The target was an RNA-binding protein from Eubacteriales, or possibly one domain of it. Its site was mostly beta strand, with hydrophobic side chains set among charged ones and an edge available for backbone pairing. The binder was a 126-residue nanobody.

Target sequence: MCESNAYLKDGDNEVMLMESVDTIEPYENGLKLMDSFGKQMFIKAKIKNMTLLNHRIILEKLPLDNL

Starting nanobody: QVQLVESGGGLVQAGGSLRLSCAASGRTSSIYQVGWFRQAPGKEREIVGAIRWRSGRTYYADSVRGRVTISRDYAQNTVYLQMNSLKPEDTAVYYCAAIVTRRLGPGQYEVLDVYWGQGTQVTVSS

This is the structural model for those sequences.
Amino acid sequence: MCESNAYLKDGDNEVMLMESVDTIEPYENGLKLMDSFGKQMFIKAKIKNMTLLNHRIILEKLPLDNL
Amino acid sequence: QVQLVESGGGLVQAGGSLRLSCAASGRTSSIYQVGWFRQAPGKEREIVGAIRWRSGRTYYADSVRGRVTISRDYAQNTVYLQMNSLKPEDTAVYYCAAIVTRRLGPGQYEVLDVYWGQGTQVTVSS
């Protein structure tokens, strides 16, 4: 079973947000992430890409925060 | 608003050790996680590891596993990166970054922003 980690891209950098992501779903103008232990993170971001072989989910902040 | 300042960089001989500091100021109670990153000349910036601000839980990249330790002094609002058995390949500018959140409830966090320090140079000589 693949366990994927979510990272937030900030410029050229990828910052780890959540290990062992279970679900990602749209929520308002962004995403709601939940890990395998039930921890929830809400972020105004979109999925940029998923690299399945490396178990990475890359998120990118929405261009106009708070719109 | 969170400000981060790295310190402790310098020149060190291969096999040596060095401890970097990341001092946080401002709204430090909103910090969820502090990560350490490095960028060698001609390479992309890469994560070294991270520490959860309140719990102290740590994560380390495979490339440095076993040679680095991240810790924090919660009272001093400072995160440390202890590096041992240094190699010339560890030569880079080292940065810290803070993920800032708002806690909505038990286990529920809203990500607000990421703040970066300006970096500190580490040079490992043969």
């Amino acid at each position: 079973m693949c366990e994927s980690n979510a990272y937030l891209k900030d410029g050229d950098n990828e910052v780890m947000l959540m290990e062992s992501v279970d679900t990602i779903e749209p929520y308002e103008n962004g995403l709601k992430l939940m890990d395998s232990f039930g921890k929830q993170m809400f972020i105004k971001a979109k999925i940029k890409n998923m690299t399945l072989l490396n178990h990475r989910i890359i998120l990118e902040k929405l261009p106009l925060d708070n719109l | 608003q969170v400000q981060l300042v790295e310190s402790g960089g310098g020149l060190v001989q291969a096999g040596g050790s060095l401890r970097l500091s990341c001092a946080a100021s401002g709204r430090t109670s909103s910090i969820y996680q502090v990560g350490w990153f490095r960028q060698a000349p001609g390479k992309e910036r890469e994560i070294v590891g991270a520490i959860r601000w309140r719990s102290g839980r740590t994560y380390y990249a495979d490339s440095v596993r076993g040679r680095v330790t991240i810790s924090r002094d919660y009272a001093q609002n400072t995160v440390y990166l202890q590096m041992n058995s240094l190699k010339p390949e560890d030569t880079a500018v080292y940065y810290c970054a803070a993920i800032v959140t708002r806690r909505l409830g038990p286990g529920q966090y809203e990500v607000l922003d990421v703040y970066w320090g300006q970096g500190t140079q580490v040079t490992v000589s043969s």

All structures and binding outcomes here were computed, and none was checked by experiment. Numbering runs sequentially along each chain rather than by an antibody scheme, and every swap is in the binder.

At the start, the binder's CDR3 paired with the backbone of target Q40 and F42. CDR1 reached target M16, K39 and M41, CDR2 reached target M16 and E19, and the framework lay against target N13 and V15.

## Variant 1

R57H+I99V+Y109K+E110R was predicted to impair binding severely, and no reliable pose emerged. Binder R57 had formed a salt bridge with target E19, I99 had packed on target V15 and L17, and Y109 on target K39. New positive charges near that lysine may have been repelled, but the four swaps could not be separated.

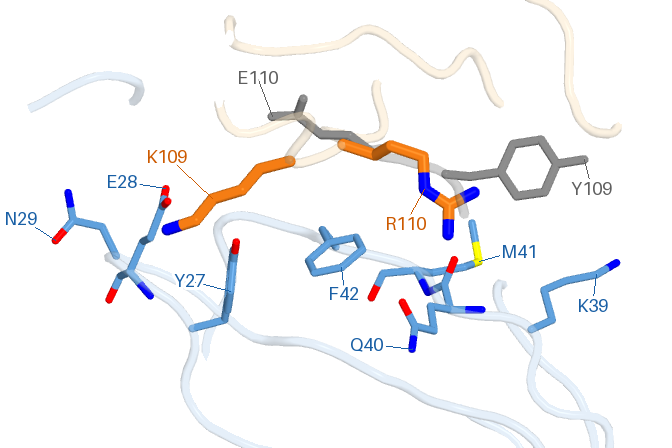
Y109K+E110R laid onto the earlier pose near target K39 to F42, with old side chains gray, new ones orange and target residues blue. In every panel, a dashed line is a polar contact in that particular model; a bond that most other predictions lack is treated as absent in the text.

## Variant 2

For Y109D+E110D, the predicted result was parity with the running best. Binder D109 lost the tyrosine's packing on target K39 but kept the backbone hydrogen bonds to target Q40 and F42, which need no particular side chain. Position 110 only grazed the target either way.

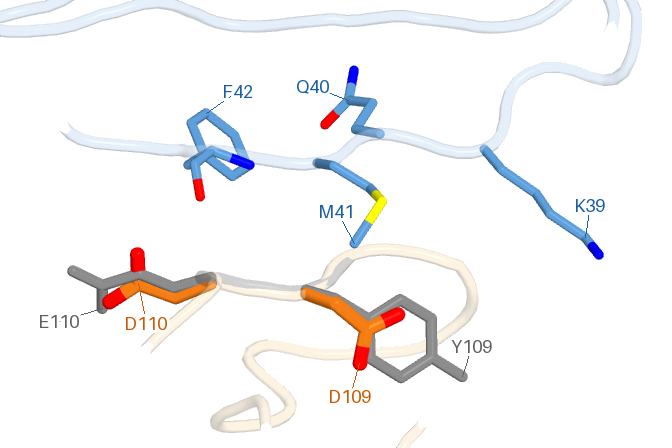
Y109D+E110D beside target K39, Q40, M41 and F42.

## Variant 3

L104M+G107E left the binder about equally potent in the prediction. In CDR3, methionine replaced leucine against target F42, one greasy side chain for another, and E107 kept the glycine's backbone bond to target Q40.

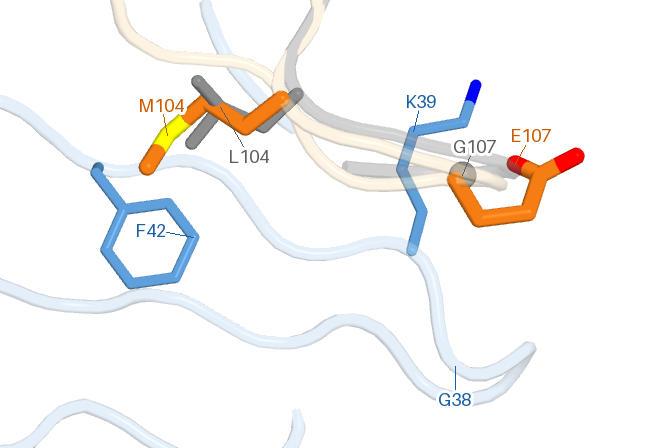
L104M+G107E near target G38, K39 and F42.

## Variant 4

The modelled interface after R52D+V114P was far less stable, with no dependable pose. Binder R52 had sat near the like charge of target K39, so an acid might have seemed suitable. V114 had only brushed target L8, D10 and V15, though proline could have distorted CDR3. The contacts did not settle the cause.

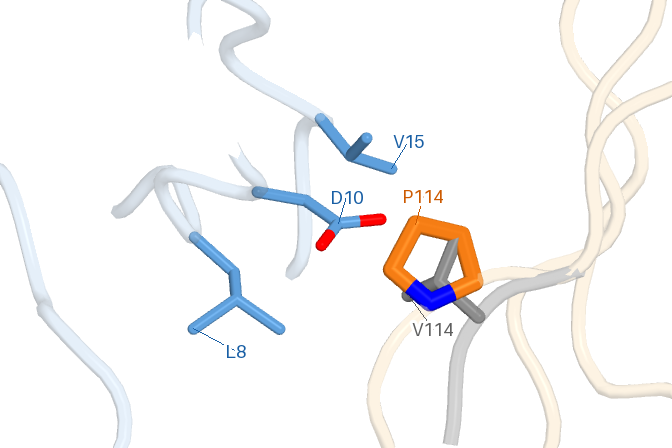
V114P laid onto the earlier pose near target L8, D10 and V15.

## Variant 5

Predicted binding under T101N was impaired, and the pose became uncertain. Binder T101 had only skimmed target M41, so contacts explained little. The branched threonine may have helped shape CDR3.

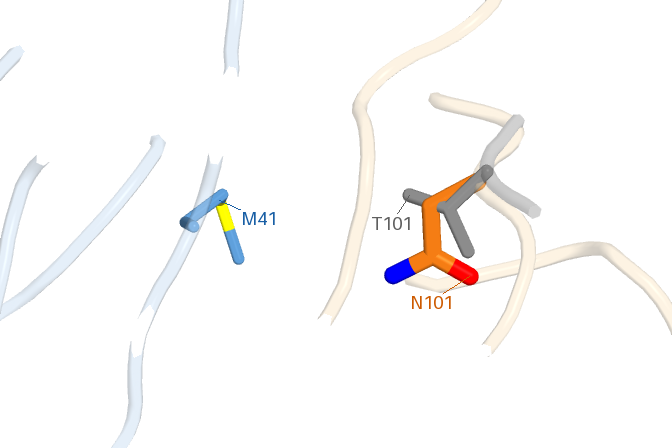
T101N beside target M41.

## Variant 6

Q108N gave a looser predicted binder than the running best. Binder Q108 had packed on and hydrogen-bonded to target Q40. Asparagine, one carbon shorter, apparently lacked the reach, and new packing of binder Y109 on target M41 did not compensate.

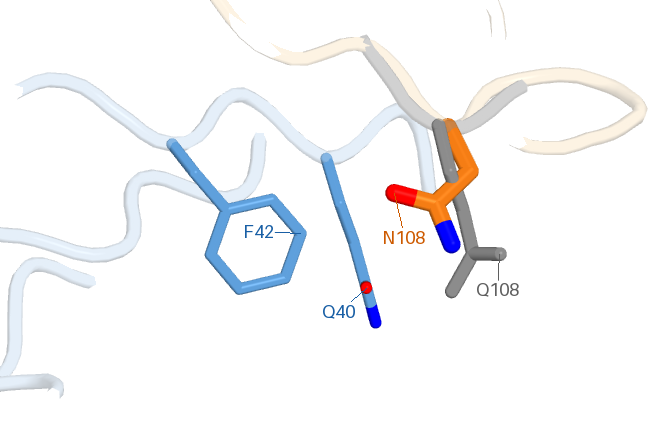
Q108N beside target Q40 and F42.

## Variant 7

G107N+V111F was predicted to improve binding, and it became the running best. Binder V111 had packed on target I43, whereas phenylalanine also reached target L8 and L17, plausibly filling a hydrophobic hollow. N107 added packing on target K39, and both positions kept their backbone bonds. Binder T101 and Y109 also settled against target M41. The two swaps shared the credit.

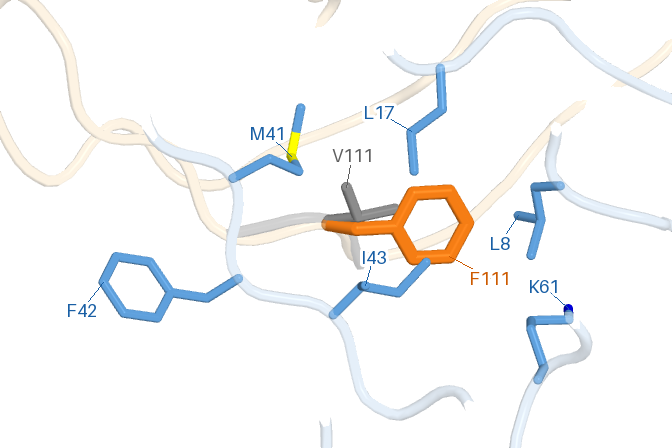
V111F among target L8, L17, M41 and I43.

## Variant 8

For N107P, the computed result was a loss relative to the running best. Proline kept the backbone bond to target Q40, but its packing moved from target K39 to G38. That shift, or the ring's rigidity, may have suited the loop less well.

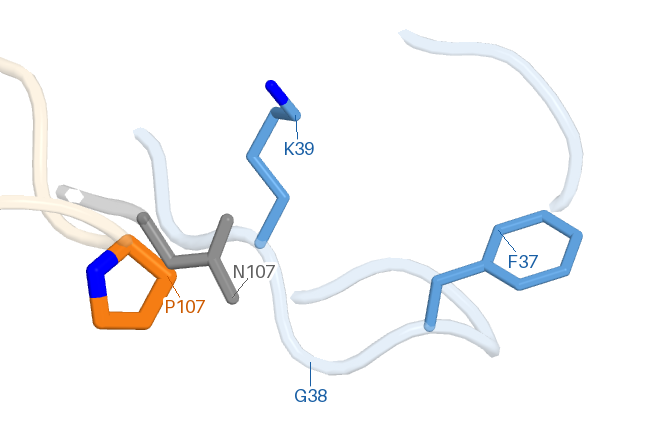
N107P near target F37, G38 and K39.

## Variant 9

R57K left predicted potency about level. Lysine retained the arginine's salt bridge from CDR2 to target E19, so either base seemed to serve.

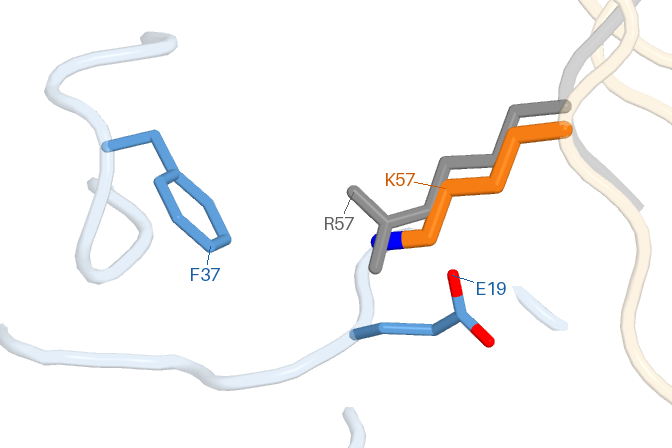
R57K near target E19 and F37.

## Variant 10

The modelled interface after Y109F was about as stable as before. The ring still packed on target K39 and M41 and the backbone pairing held, suggesting that the hydroxyl contributed little.

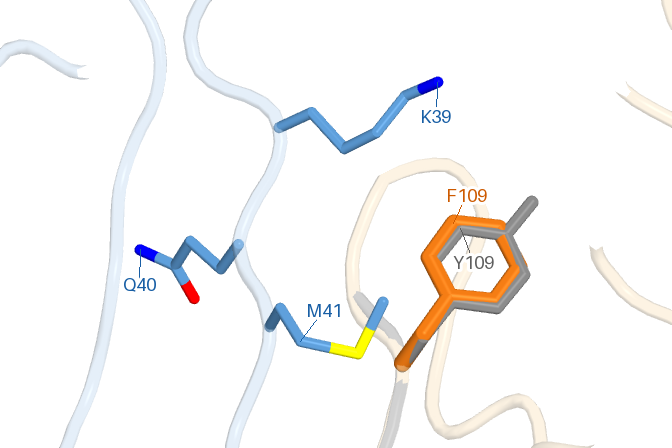
Y109F beside target K39, Q40 and M41.

## Variant 11

Computed binding under Q33P+Y59H+N107S+Y109H was impaired. Binder P33 lost the glutamine's hydrogen bond to the target M16 backbone, and H59 bonded to target E19 instead of Y7. S107 and H109 kept their backbone bonds but stopped packing on target K39. Target M41 lost contact with binder positions 32, 101 and 109, so thinner packing was a plausible cause.

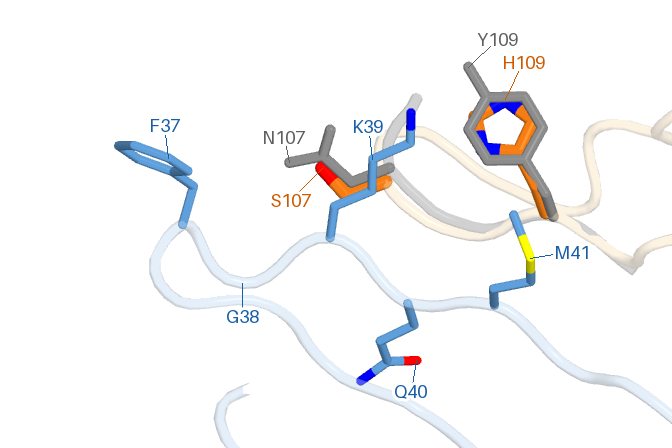
N107S+Y109H near target K39, Q40 and M41.

## Variant 12

Y32W gave a tighter predicted binder and became the running best. In CDR1, tyrosine had hydrogen-bonded to target K39 and packed on target K39 and M41. Tryptophan instead bonded to the target L17 backbone and lay across target M18 and M41, a good setting for a broad ring with an NH donor.

The neighbours adjusted too. Binder R52 exchanged its proximity to target K39 for salt bridges with target E19 and D35, and N107 gained a hydrogen bond to that lysine. Binder Q33 lost its bond to target M16.

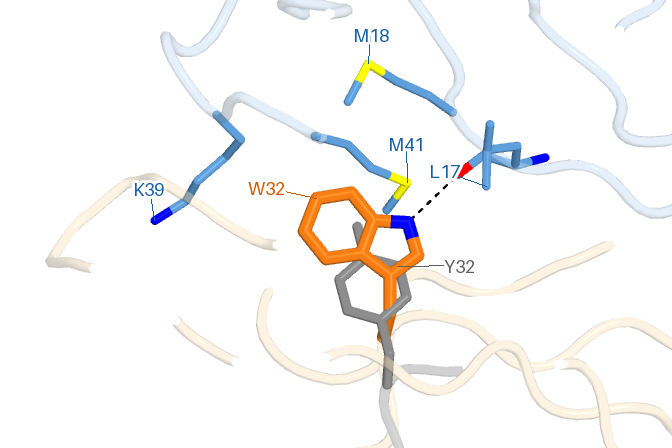
Y32W among target L17, M18, K39 and M41.

## Variant 13

P106S+Y109L+F111M+V114T was predicted to weaken binding sharply, leaving no trustworthy pose. Binder P106 and V114 had been marginal contacts, and Y109 was by then contributing backbone bonds. Losing the F111 ring from target L8, M41 and I43 was a reasonable suspect, though CDR3 may also have lost its shape.

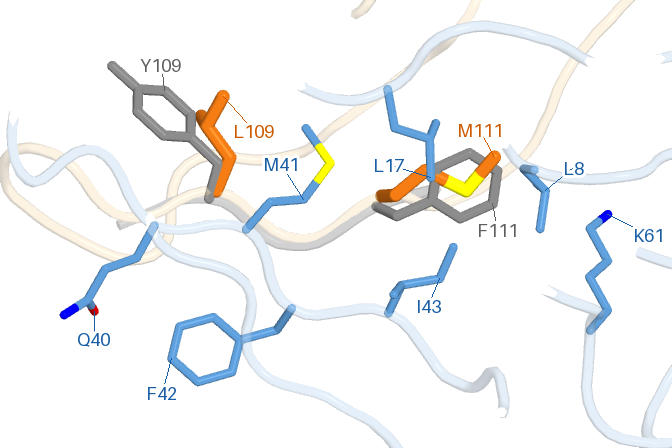
Y109L+F111M near target L8, Q40, M41 and I43.

## Variant 14

For Q33A+R57P+Y59F+Y109W, the predicted result was a gain, making it the running best. Binder W109 packed on target K39 and M41, where the tyrosine had ceased to. P57 gave up the salt bridge but packed on target E19 and F37. F59 lost a hydrogen bond to target Y7 and lay on target M16 and E19.

Binder A33 made no steady contact, and N107 lost its contacts with target K39. Added packing seemed to outweigh the lost polar bonds, though no single swap could be credited.

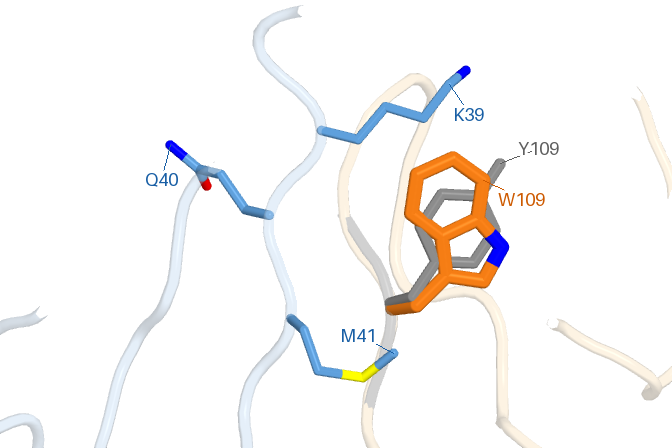
Y109W beside target K39, Q40 and M41.

## Variant 15

W32D+N107T+Q108S+F111I rendered the binder far less potent in the prediction, with no convincing pose. It removed the rings lying on target M18, M41, L8 and I43, and shortened the side chain that bonded to target Q40. An aspartate between methionines would also be costly to bury.

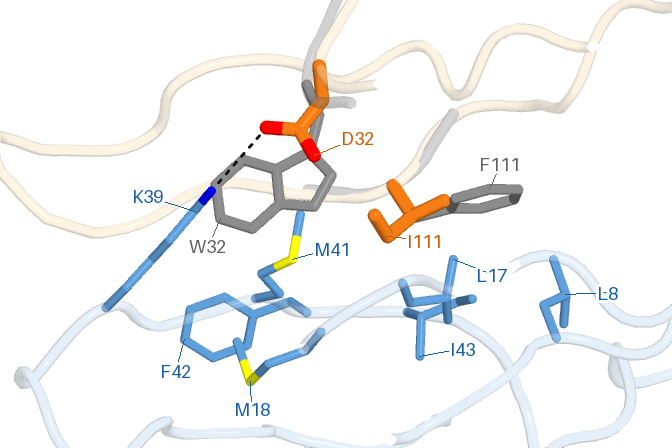
W32D+F111I near target L8, M18, M41 and I43.

## Variant 16

The modelled interface after W109Y+F111V was far less stable, although both swaps restored starting residues. Binder Y109 kept the tryptophan's partners, while V111 packed on target M41 and I43 but no longer reached L8. Binder W32 also lost target M18, and R52 lost target D35. This pointed toward the smaller residue at 111, without isolating it.

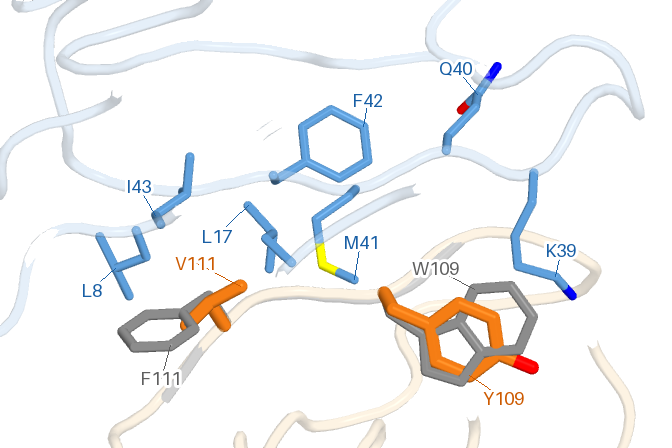
W109Y+F111V near target L8, K39, M41 and I43.

## Variant 17

Predicted binding under P57F+F111S was badly impaired, and no pose could be trusted. Small, polar serine could hardly replace a ring against target L8 and I43. Phenylalanine at binder position 57 may also have crowded target E19 and F37.

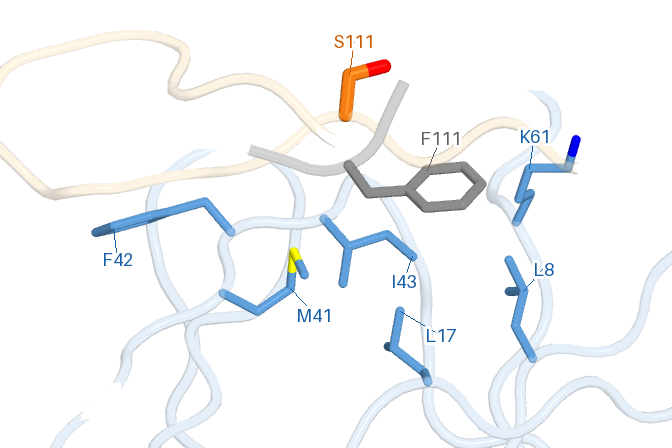
F111S laid onto the earlier pose near target L8, L17 and I43.

## Variant 18

R52S+I99V gave a looser predicted binder. S52 lost the salt bridge to target D35, and the shorter V99 kept target L17 but lost V15. Binder P57 and T101 also lost their packing, which a new salt bridge from binder D113 to target K61 evidently did not offset.

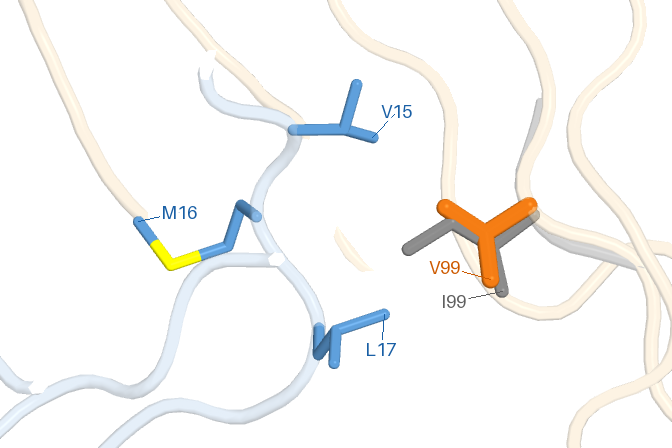
I99V beside target V15, M16 and L17.

## What the target wants

The best design was variant 14, carrying Y32W+Q33A+R57P+Y59F+G107N+Y109W+V111F. It was predicted to bind far better than the start, with a confidently modelled interface.

Final nanobody: QVQLVESGGGLVQAGGSLRLSCAASGRTSSIWAVGWFRQAPGKEREIVGAIRWRSGPTFYADSVRGRVTISRDYAQNTVYLQMNSLKPEDTAVYYCAAIVTRRLGPNQWEFLDVYWGQGTQVTVSS

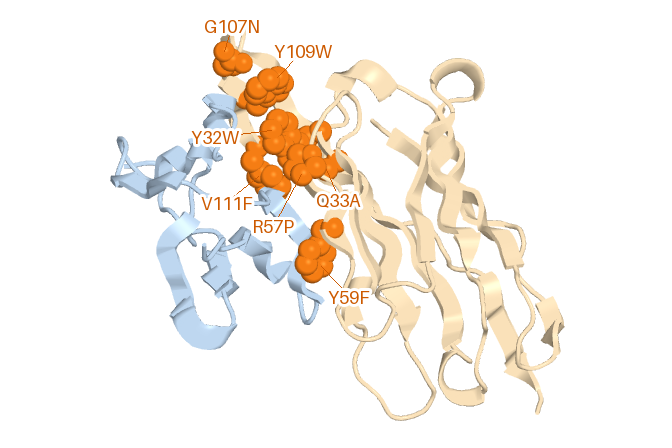
The final complex, with the target pale blue, the binder pale orange and the changed side chains as orange spheres.

The predictions favored a CDR3 paired with target Q40 and F42 through the backbone of binder positions 107, 109 and 111, flanked by large rings. The clearest single gain was tryptophan at binder position 32, against target M18 and M41. Phenylalanine at 111, reaching target L8 and I43, was supported only by combined swaps. Position 109 was more tolerant, though the best design had tryptophan there.

They also favored keeping binder Q108 for its reach to target Q40, T101 beside target M41 and, less certainly, R52 for target D35 and I99 for target V15 and L17. Binder position 57 could offer target E19 either a base or, in the final combination, proline packing. The changes to avoid were shortening 108, asparagine at 101, proline at 107, and combinations that removed the rings at 32 or 111.